Q: The target is the molybdopterin synthase catalytic subunit: MSIHVDVTDAVLDPVTALDHCSAPGHGAADLFIGRVRDINLGRQVLAVSYDLHAVLCRNVFSEICAEARQQWGEGIHLWLAHRHGRLEVGEASVIAAASSRHRDESFKACRYLVEQMKHRAPIWKQEHYFDGDSEWVKGHALCGGSGDR

The starting minibinder is: MSAEEVVEELRRKGVVILKNVPEAEKKAREILKALKKWAGTNKVRARYSYDKNGRVSAIWYFIESGKGVIAVNHDIARNAIYIFWAPAEQLQ

Backbone model:
Amino acid sequence: MSIHVDVTDAVLDPVTALDHCSAPGHGAADLFIGRVRDINLGRQVLAVSYDLHAVLCRNVFSEICAEARQQWGEGIHLWLAHRHGRLEVGEASVIAAASSRHRDESFKACRYLVEQMKHRAPIWKQEHYFDGDSEWVKGHALCGGSGDR
Amino acid sequence: MSAEEVVEELRRKGVVILKNVPEAEKKAREILKALKKWAGTNKVRARYSYDKNGRVSAIWYFIESGKGVIAVNHDIARNAIYIFWAPAEQLQ
Repeated sequence: MSIHVDVTDAVLDPVTALDHCSAPGHGAADLFIGRVRDINLGRQVLAVSYDLHAVLCRNVFSEICAEARQQWGEGIHLWLAHRHGRLEVGEASVIAAASSRHRDESFKACRYLVEQMKHRAPIWKQEHYFDGDSEWVKGHALCGGSGDR
Repeated sequence: MSAEEVVEELRRKGVVILKNVPEAEKKAREILKALKKWAGTNKVRARYSYDKNGRVSAIWYFIESGKGVIAVNHDIARNAIYIFWAPAEQLQ
């Protein structure tokens, strides 16, 4: 109940994440929203498609959340969800949230969820530029090129 | 941790994380060999990730079998190996 992880093709709702990340003893909550931007590498972006392995992603997300609880307290609430499929500019691809007794733990836990997901999860993206598509690249790492290229 | 110990830990916990691995490419090959033996298949699919300069930053290996899906992520930039197992019943 304190941990929620998901991968979905549905629109991500930040209100649901914040509702999960609350408790009477929690004086702090933090939310991260990753959204599709309209520019990448100097080129105009129309949309981004995310590909992922759903079962493995949920397992990775669960492990990351368990690690965060070990580091910042077993009572914290955590939410980590990633959307897959084609997303338009402005749509949220990922929501991470944390709540805790005091703000330092929620800042650190929320940051940890985002950073560890970027490094560990099997997520790839393809940019749909105005003038053509990119190759598939790592979804949340710096990239200068495409898959087998 | 030996490749055989990795397989045993993966079977117990569903995940193995190896950080700061000496000779990580060689270690990943040893681990893949042991995982293929356990899974009963020689088929491995690879998917590459690239950094902004076009260099390979990570390699994902997938082994699909009657055991389910096993993934090995060689994170070259961090010199780490992450191994995950989704048993077949989780894929239903």

A: All structures and binding effects here are model predictions, so experiments might show something different.

Q: Is the D51L+W60L variant predicted to out-bind the starting design?

A: No, it falls far short, and has no reliable binding pose. The binder's loop residue D51 makes no lasting contact, but its W60, on strand 3, rests against target R120, A121, P122 and W124. Leucine offers much less surface than tryptophan, which may leave that patch poorly covered, though D51L could also contribute.

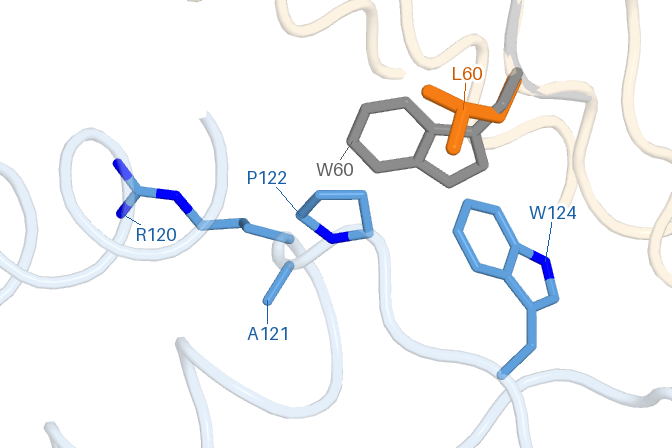
W60L near target R120, A121, P122 and W124, with the variant laid onto the earlier pose, the old side chain gray, the new one orange and target residues blue. Each close-up shows one of several predicted models, with close polar atoms joined by dashes; the text counts only contacts that most of the models share.

Q: If we swap in R47D+Q90F, does the modelled hold on the target change?

A: Yes, it weakens greatly, and the pose becomes uncertain. Binder R47, on strand 2, forms a salt bridge with target D51 and leans on target W124. Aspartate would put like charges there. Phenylalanine, meanwhile, cannot make the hydrogen bond from binder loop residue Q90 to target N59. Either loss could matter.

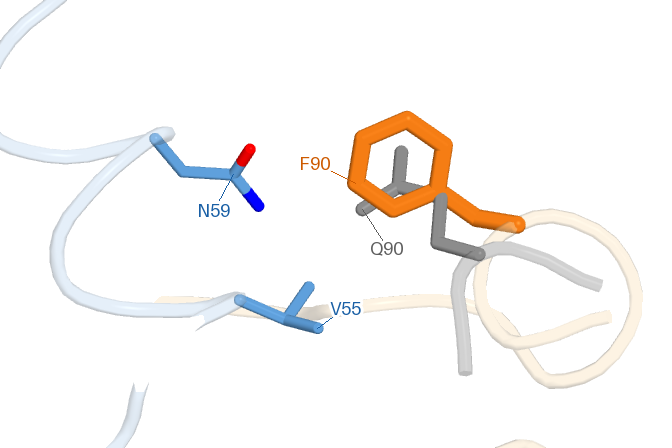
Q90F near target V55 and N59, with the variant laid onto the earlier pose.

Q: Rate D51E+A71V as positive, negative or null for predicted affinity.

A: Negative, most likely, with no dependable pose. Binder D51E keeps the charge of a residue without steady target contact. Binder A71, on strand 4, only grazes target L56, and branched valine might crowd that spot, but the contacts offer no clear explanation.

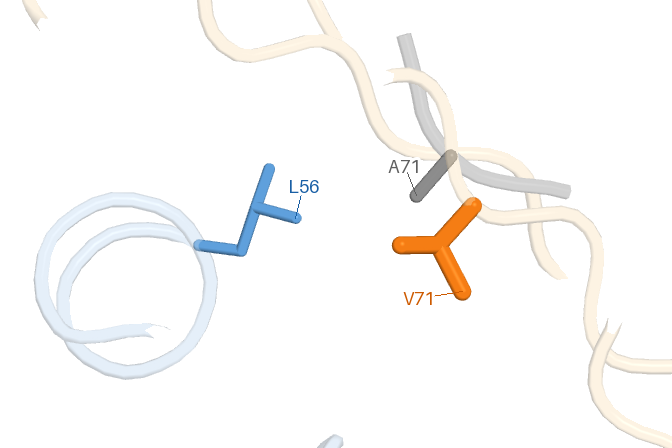
A71V beside target L56.

Q: Can K43E+W60F beat the starting design in predicted binding?

A: Yes, by a wide margin, and it becomes the current lead. Binder loop position 43 has no steady target contact before or after. F60 keeps tryptophan's contacts with target A121, P122 and W124, and trades R120 for K138. Elsewhere, binder V15 now meets target E63, and binder W85 makes a backbone hydrogen bond to target N59. The smaller flat ring may let the binder settle more closely, although the charge reversal at 43 could share the credit.

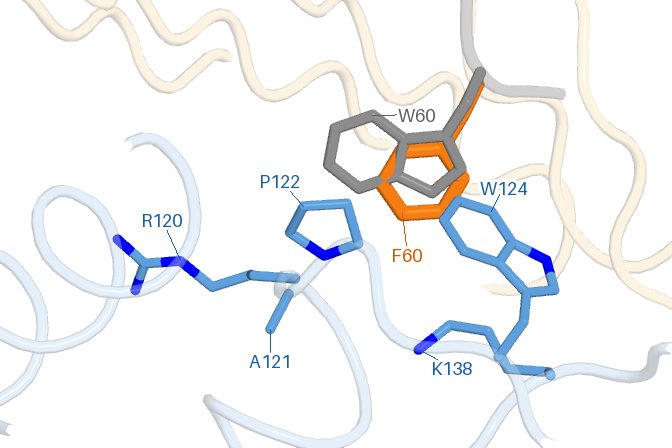
W60F among target R120, A121, P122, W124 and K138.

Q: With I17K+S57F+F60V added to the current lead, is the binder expected to hold on any differently?

A: Yes, it loses much of its hold and has no convincing pose. Binder I17, on strand 1, only brushes target E63, E67 and R120, as binder S57, on strand 3, does target L142. F60 is more involved, and valine probably cannot span its patch around target P122 and W124. The added charge and bulk of the other changes remain suspects too.

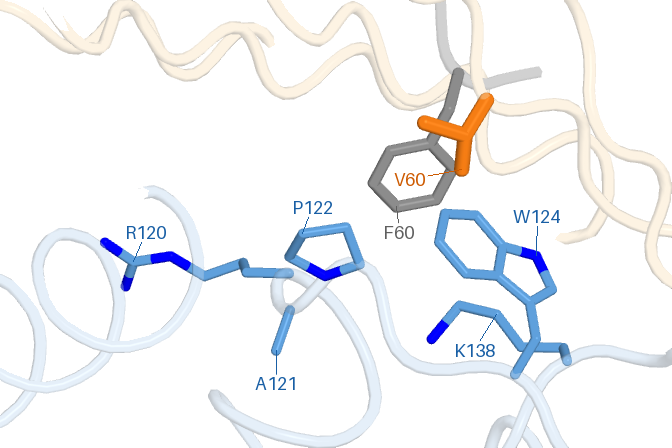
F60V among target R120, A121, P122, W124 and K138.

Q: Is F60L+F84K positive, negative or null for predicted affinity?

A: Strongly negative, most likely, and no pose is trustworthy. Binder F60 again loses its ring. Binder F84, on strand 5, lies against L56 and V60 of a target helix, where lysine would bring a charge onto a nonpolar surface. Both changes plausibly cost hydrophobic contact.

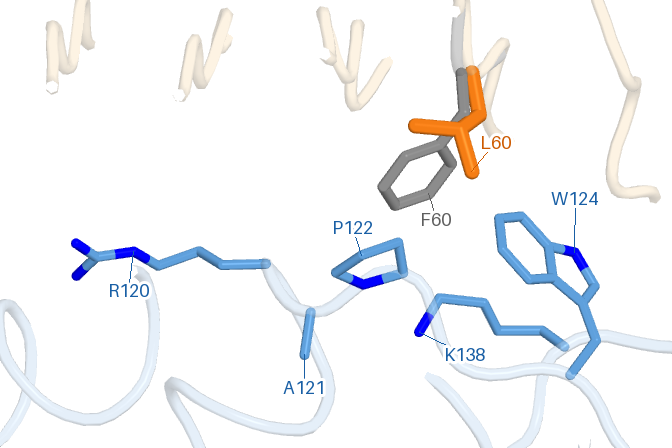
F60L near target R120, A121, P122, W124 and K138, with the variant laid onto the earlier pose.

Q: Should V15D+L91A out-bind the current lead, going by the predictions?

A: No, it trails badly, without a settled pose. Binder V15, on strand 1, touches target E63, which would probably repel an aspartate. Binder loop residue L91 covers target V55, and alanine may be too short to reach it.

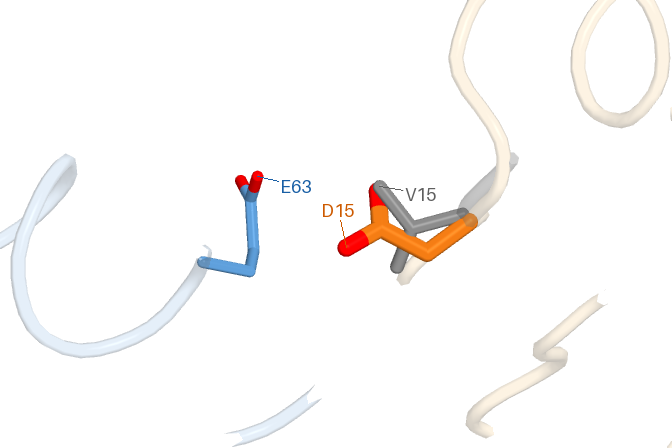
V15D near target E63, with the variant laid onto the earlier pose.

Q: If we swap in F62I+R78S+A86N, does the predicted grip change?

A: Yes, it is far weaker, and the binder's placement is unclear. Binder F62, on strand 3, spans target L56, P122 and W124. Binder loop residue R78 lies against target H119 and hydrogen-bonds to it, while binder A86, on strand 5, sits against target V55 and L56. The variant removes a ring, shortens a polar reach and puts an amide on a greasy patch, so the blame cannot be divided.

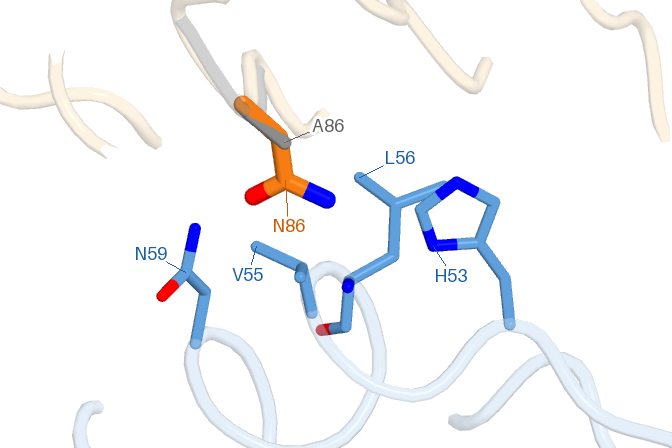
A86N near target H53, V55, L56 and N59, with the variant laid onto the earlier pose.

Q: How does F62L+L91E rate for predicted affinity?

A: Very negative, most likely, again without a reliable pose. Leucine keeps binder position 62 hydrophobic, but may not fill the space between target L56, P122 and W124 as a ring does. Glutamate at binder position 91 would also replace a nonpolar partner of target V55 with a charge.

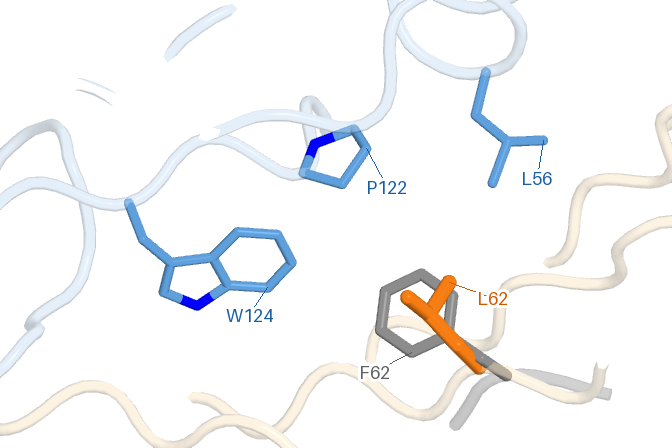
F62L among target L56, P122 and W124.

Q: Can Y48K+S49K+F84Y out-bind the current lead in the predictions?

A: Yes, by a long way, so it takes over as the current lead. On binder strand 2, Y48 only skims target W124, whereas K48 makes a backbone hydrogen bond to it. Binder S49 touches target K138, but K49 lies along target W124 and hydrogen-bonds to the backbone of A121 and I123. Binder Y84 keeps target V60, trades L56 for E63 and hydrogen-bonds to R120, while binder F60 loses target K138. The new polar links probably fasten the edges of the hydrophobic patch, though no single change can claim the gain.

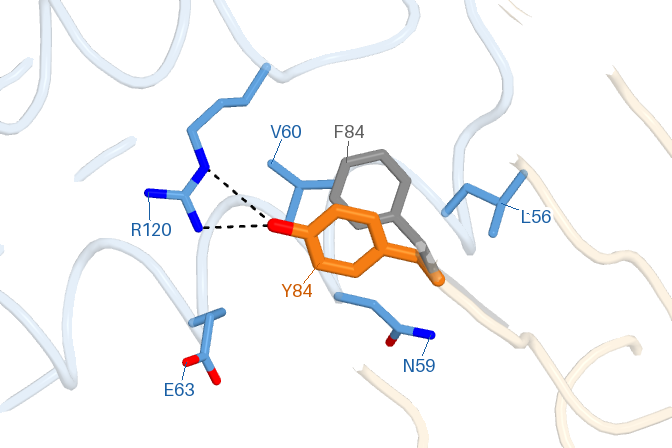
F84Y among target L56, N59, V60, E63 and R120.

Q: Does swapping in V15Y+N73L+R78S alter the expected hold?

A: Yes, it loosens. Binder Y15 touches target E63 just as valine does. On binder strand 4, N73 hydrogen-bonds to the backbone of target H119, which leucine's side chain cannot do, and L73 rests on target R120 instead. Binder S78 has no steady contact, giving up arginine's bond to H119. Losing these links to H119 is a plausible cause.

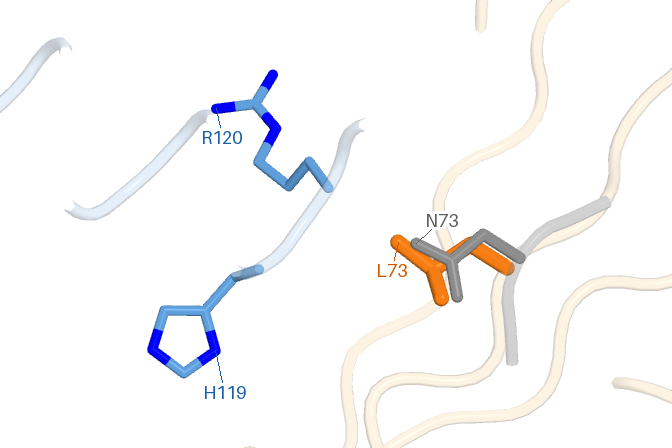
N73L beside target H119 and R120.

Q: Rate K48Y+K49S for predicted affinity: positive, negative or null?

A: Negative, most likely. This restores the binder's original residues at 48 and 49 while keeping Y84. The hydrogen bonds to target W124, A121 and I123 disappear. Y48 only brushes target W124 and K138, and binder S49 and F60 return to K138. The lysine pair therefore seems to help, though their separate shares are unknown.

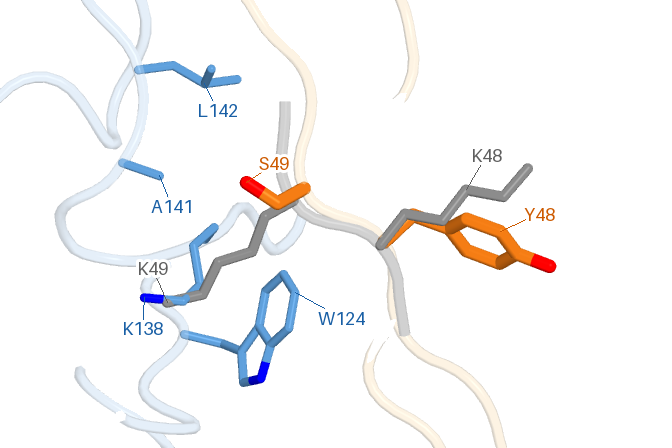
K48Y+K49S near target W124, K138, A141 and L142, with the old binder laid onto the new pose.

Q: Is K48I+F60Y predicted to out-bind the current lead?

A: No, it falls short. Binder I48 keeps the backbone hydrogen bond to target W124, so that bond does not require lysine. Binder Y60 keeps the contacts that F60 now has with target R120, A121, P122 and W124, and adds hydrogen bonds to the backbone of H119, R120 and A121. These contacts do not explain the decline. Burying a hydroxyl may cost more than its bonds repay, or the lysine side chain may matter.

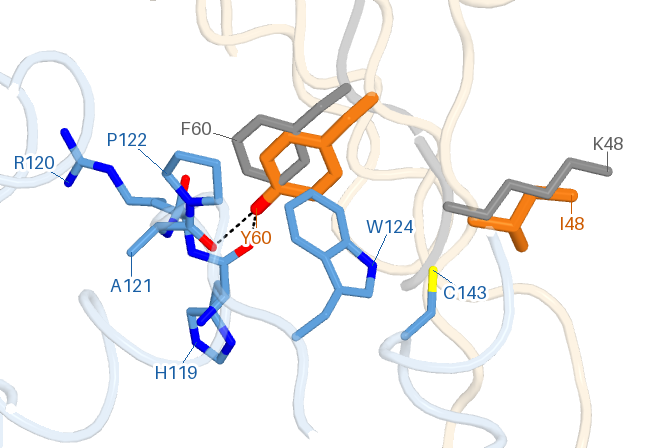
K48I+F60Y near target H119, R120, A121, P122, W124 and C143.

Q: If we swap in F60D+Y84K+A86Q, is the modelled hold any different?

A: Yes, it drops sharply, leaving no credible pose. Binder F60 and Y84 give up their rings for charges, facing target P122 and W124 in one case and V60 in the other. Binder A86 becomes larger and polar beside target L56. Such groups are costly to hide from water, which probably disfavors this largely nonpolar face.

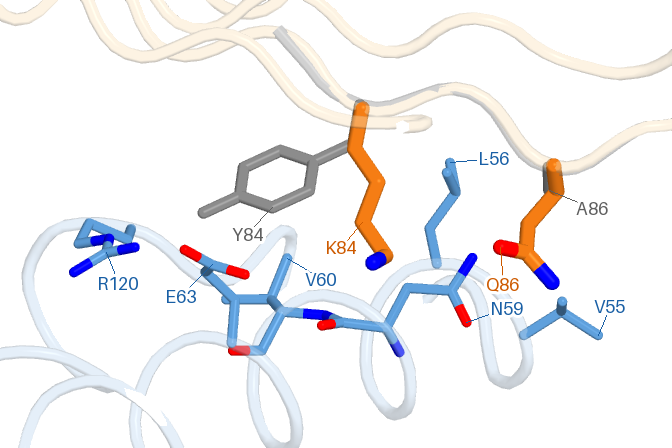
Y84K+A86Q near target V55, L56, N59, V60, E63 and R120, with the variant laid onto the earlier pose.

Q: Is R47V+Y82D positive, negative or null for expected affinity?

A: Negative, most likely. Binder V47 keeps target W124 and picks up V137, K138 and G139, but loses the salt bridge to target D51. On binder strand 5, D82 forms a salt bridge with target R120 where tyrosine lay against it. Binder K49 gains a hydrogen bond to the backbone of target K118, but binder N73 loses its bond to target H119, and binder R78 comes up against the like-charged target R120. The new contacts apparently fail to offset the losses and that repulsion.

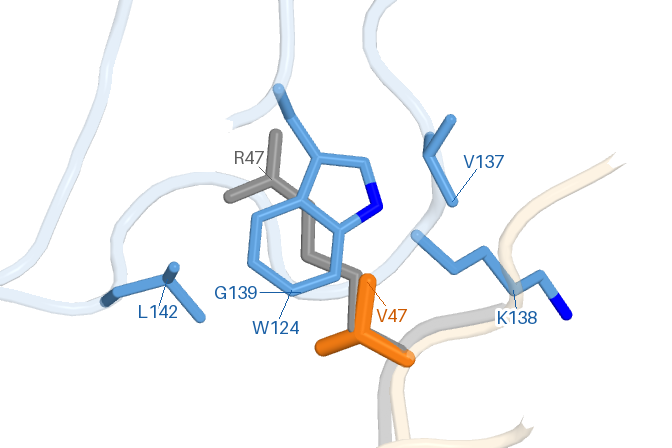
R47V near target W124, V137, K138, G139 and L142, with the old binder laid onto the new pose.

Q: Can R47N+F60Y+A86S out-bind the current lead, as modelled?

A: No, it falls well behind. Binder N47 touches target W124 and G144 but has no salt bridge to target D51. Binder Y60 keeps target A121, P122 and W124 and hydrogen-bonds to the backbone of R120 and A121. Binder S86 leaves target L56 to bond with N59, while the bonds from binder Q90 to target N59 and from binder N73 to target H119 vanish. The new hydrogen bonds seem to be poor substitutes for the old contacts.

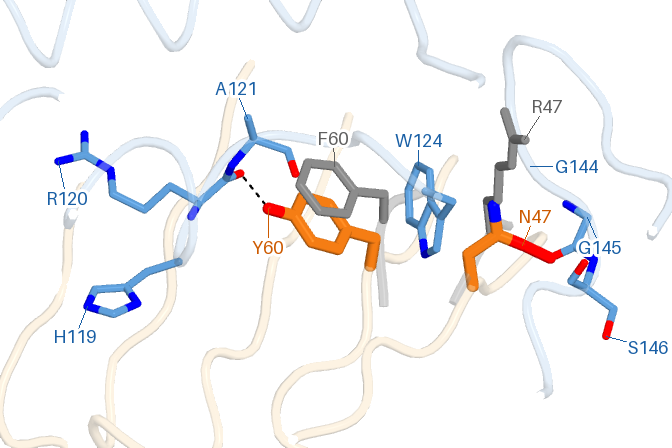
R47N+F60Y near target H119, R120, A121, W124, G144, G145 and S146.

Q: Which design comes out best overall?

A: The one carrying K43E+Y48K+S49K+W60F+F84Y, which has a confidently modelled interface and is predicted to bind far better than the start: MSAEEVVEELRRKGVVILKNVPEAEKKAREILKALKKWAGTNEVRARKKYDKNGRVSAIFYFIESGKGVIAVNHDIARNAIYIYWAPAEQLQ

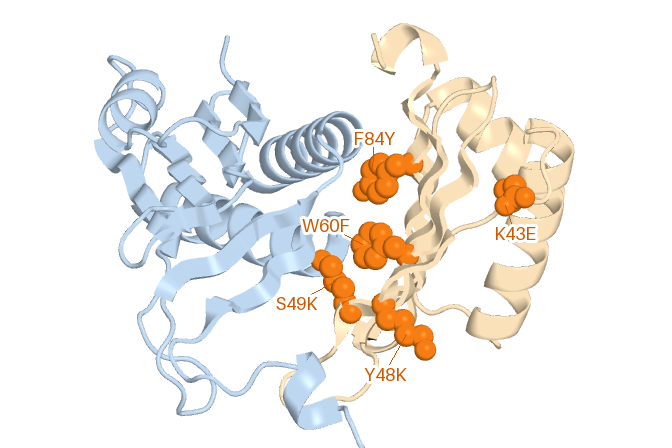
The whole final complex, with the target pale blue, the binder pale orange and side chains that differ from the start as orange spheres.

Q: What does this target want from a binder?

A: The predictions favor an aromatic center with polar anchors around it, though changes always come in groups, so individual roles are inferred. Phenylalanines at binder positions 60 and 62 cover target P122 and W124, with F62 also reaching L56. Binder Y84 covers target V60 and bonds to R120, which binder Y82 also rests on. Nonpolar binder V69, A71 and A86 meet target L56, and binder L91 meets target V55.

Around that center, the predictions favor binder R47 paired with target D51, and binder K48 and K49 bonding along target A121, I123 and W124. They also favor keeping binder N73 and R78 on target H119, and binder Q90 on target N59.

They argue against losing the rings at binder positions 60, 62 and 84, placing charged or polar groups on the nonpolar patch, and bringing acids near target D51 or E63. Extra hydrogen bonds are no guarantee, since both variants with tyrosine at binder position 60 add some and are still predicted to bind less well.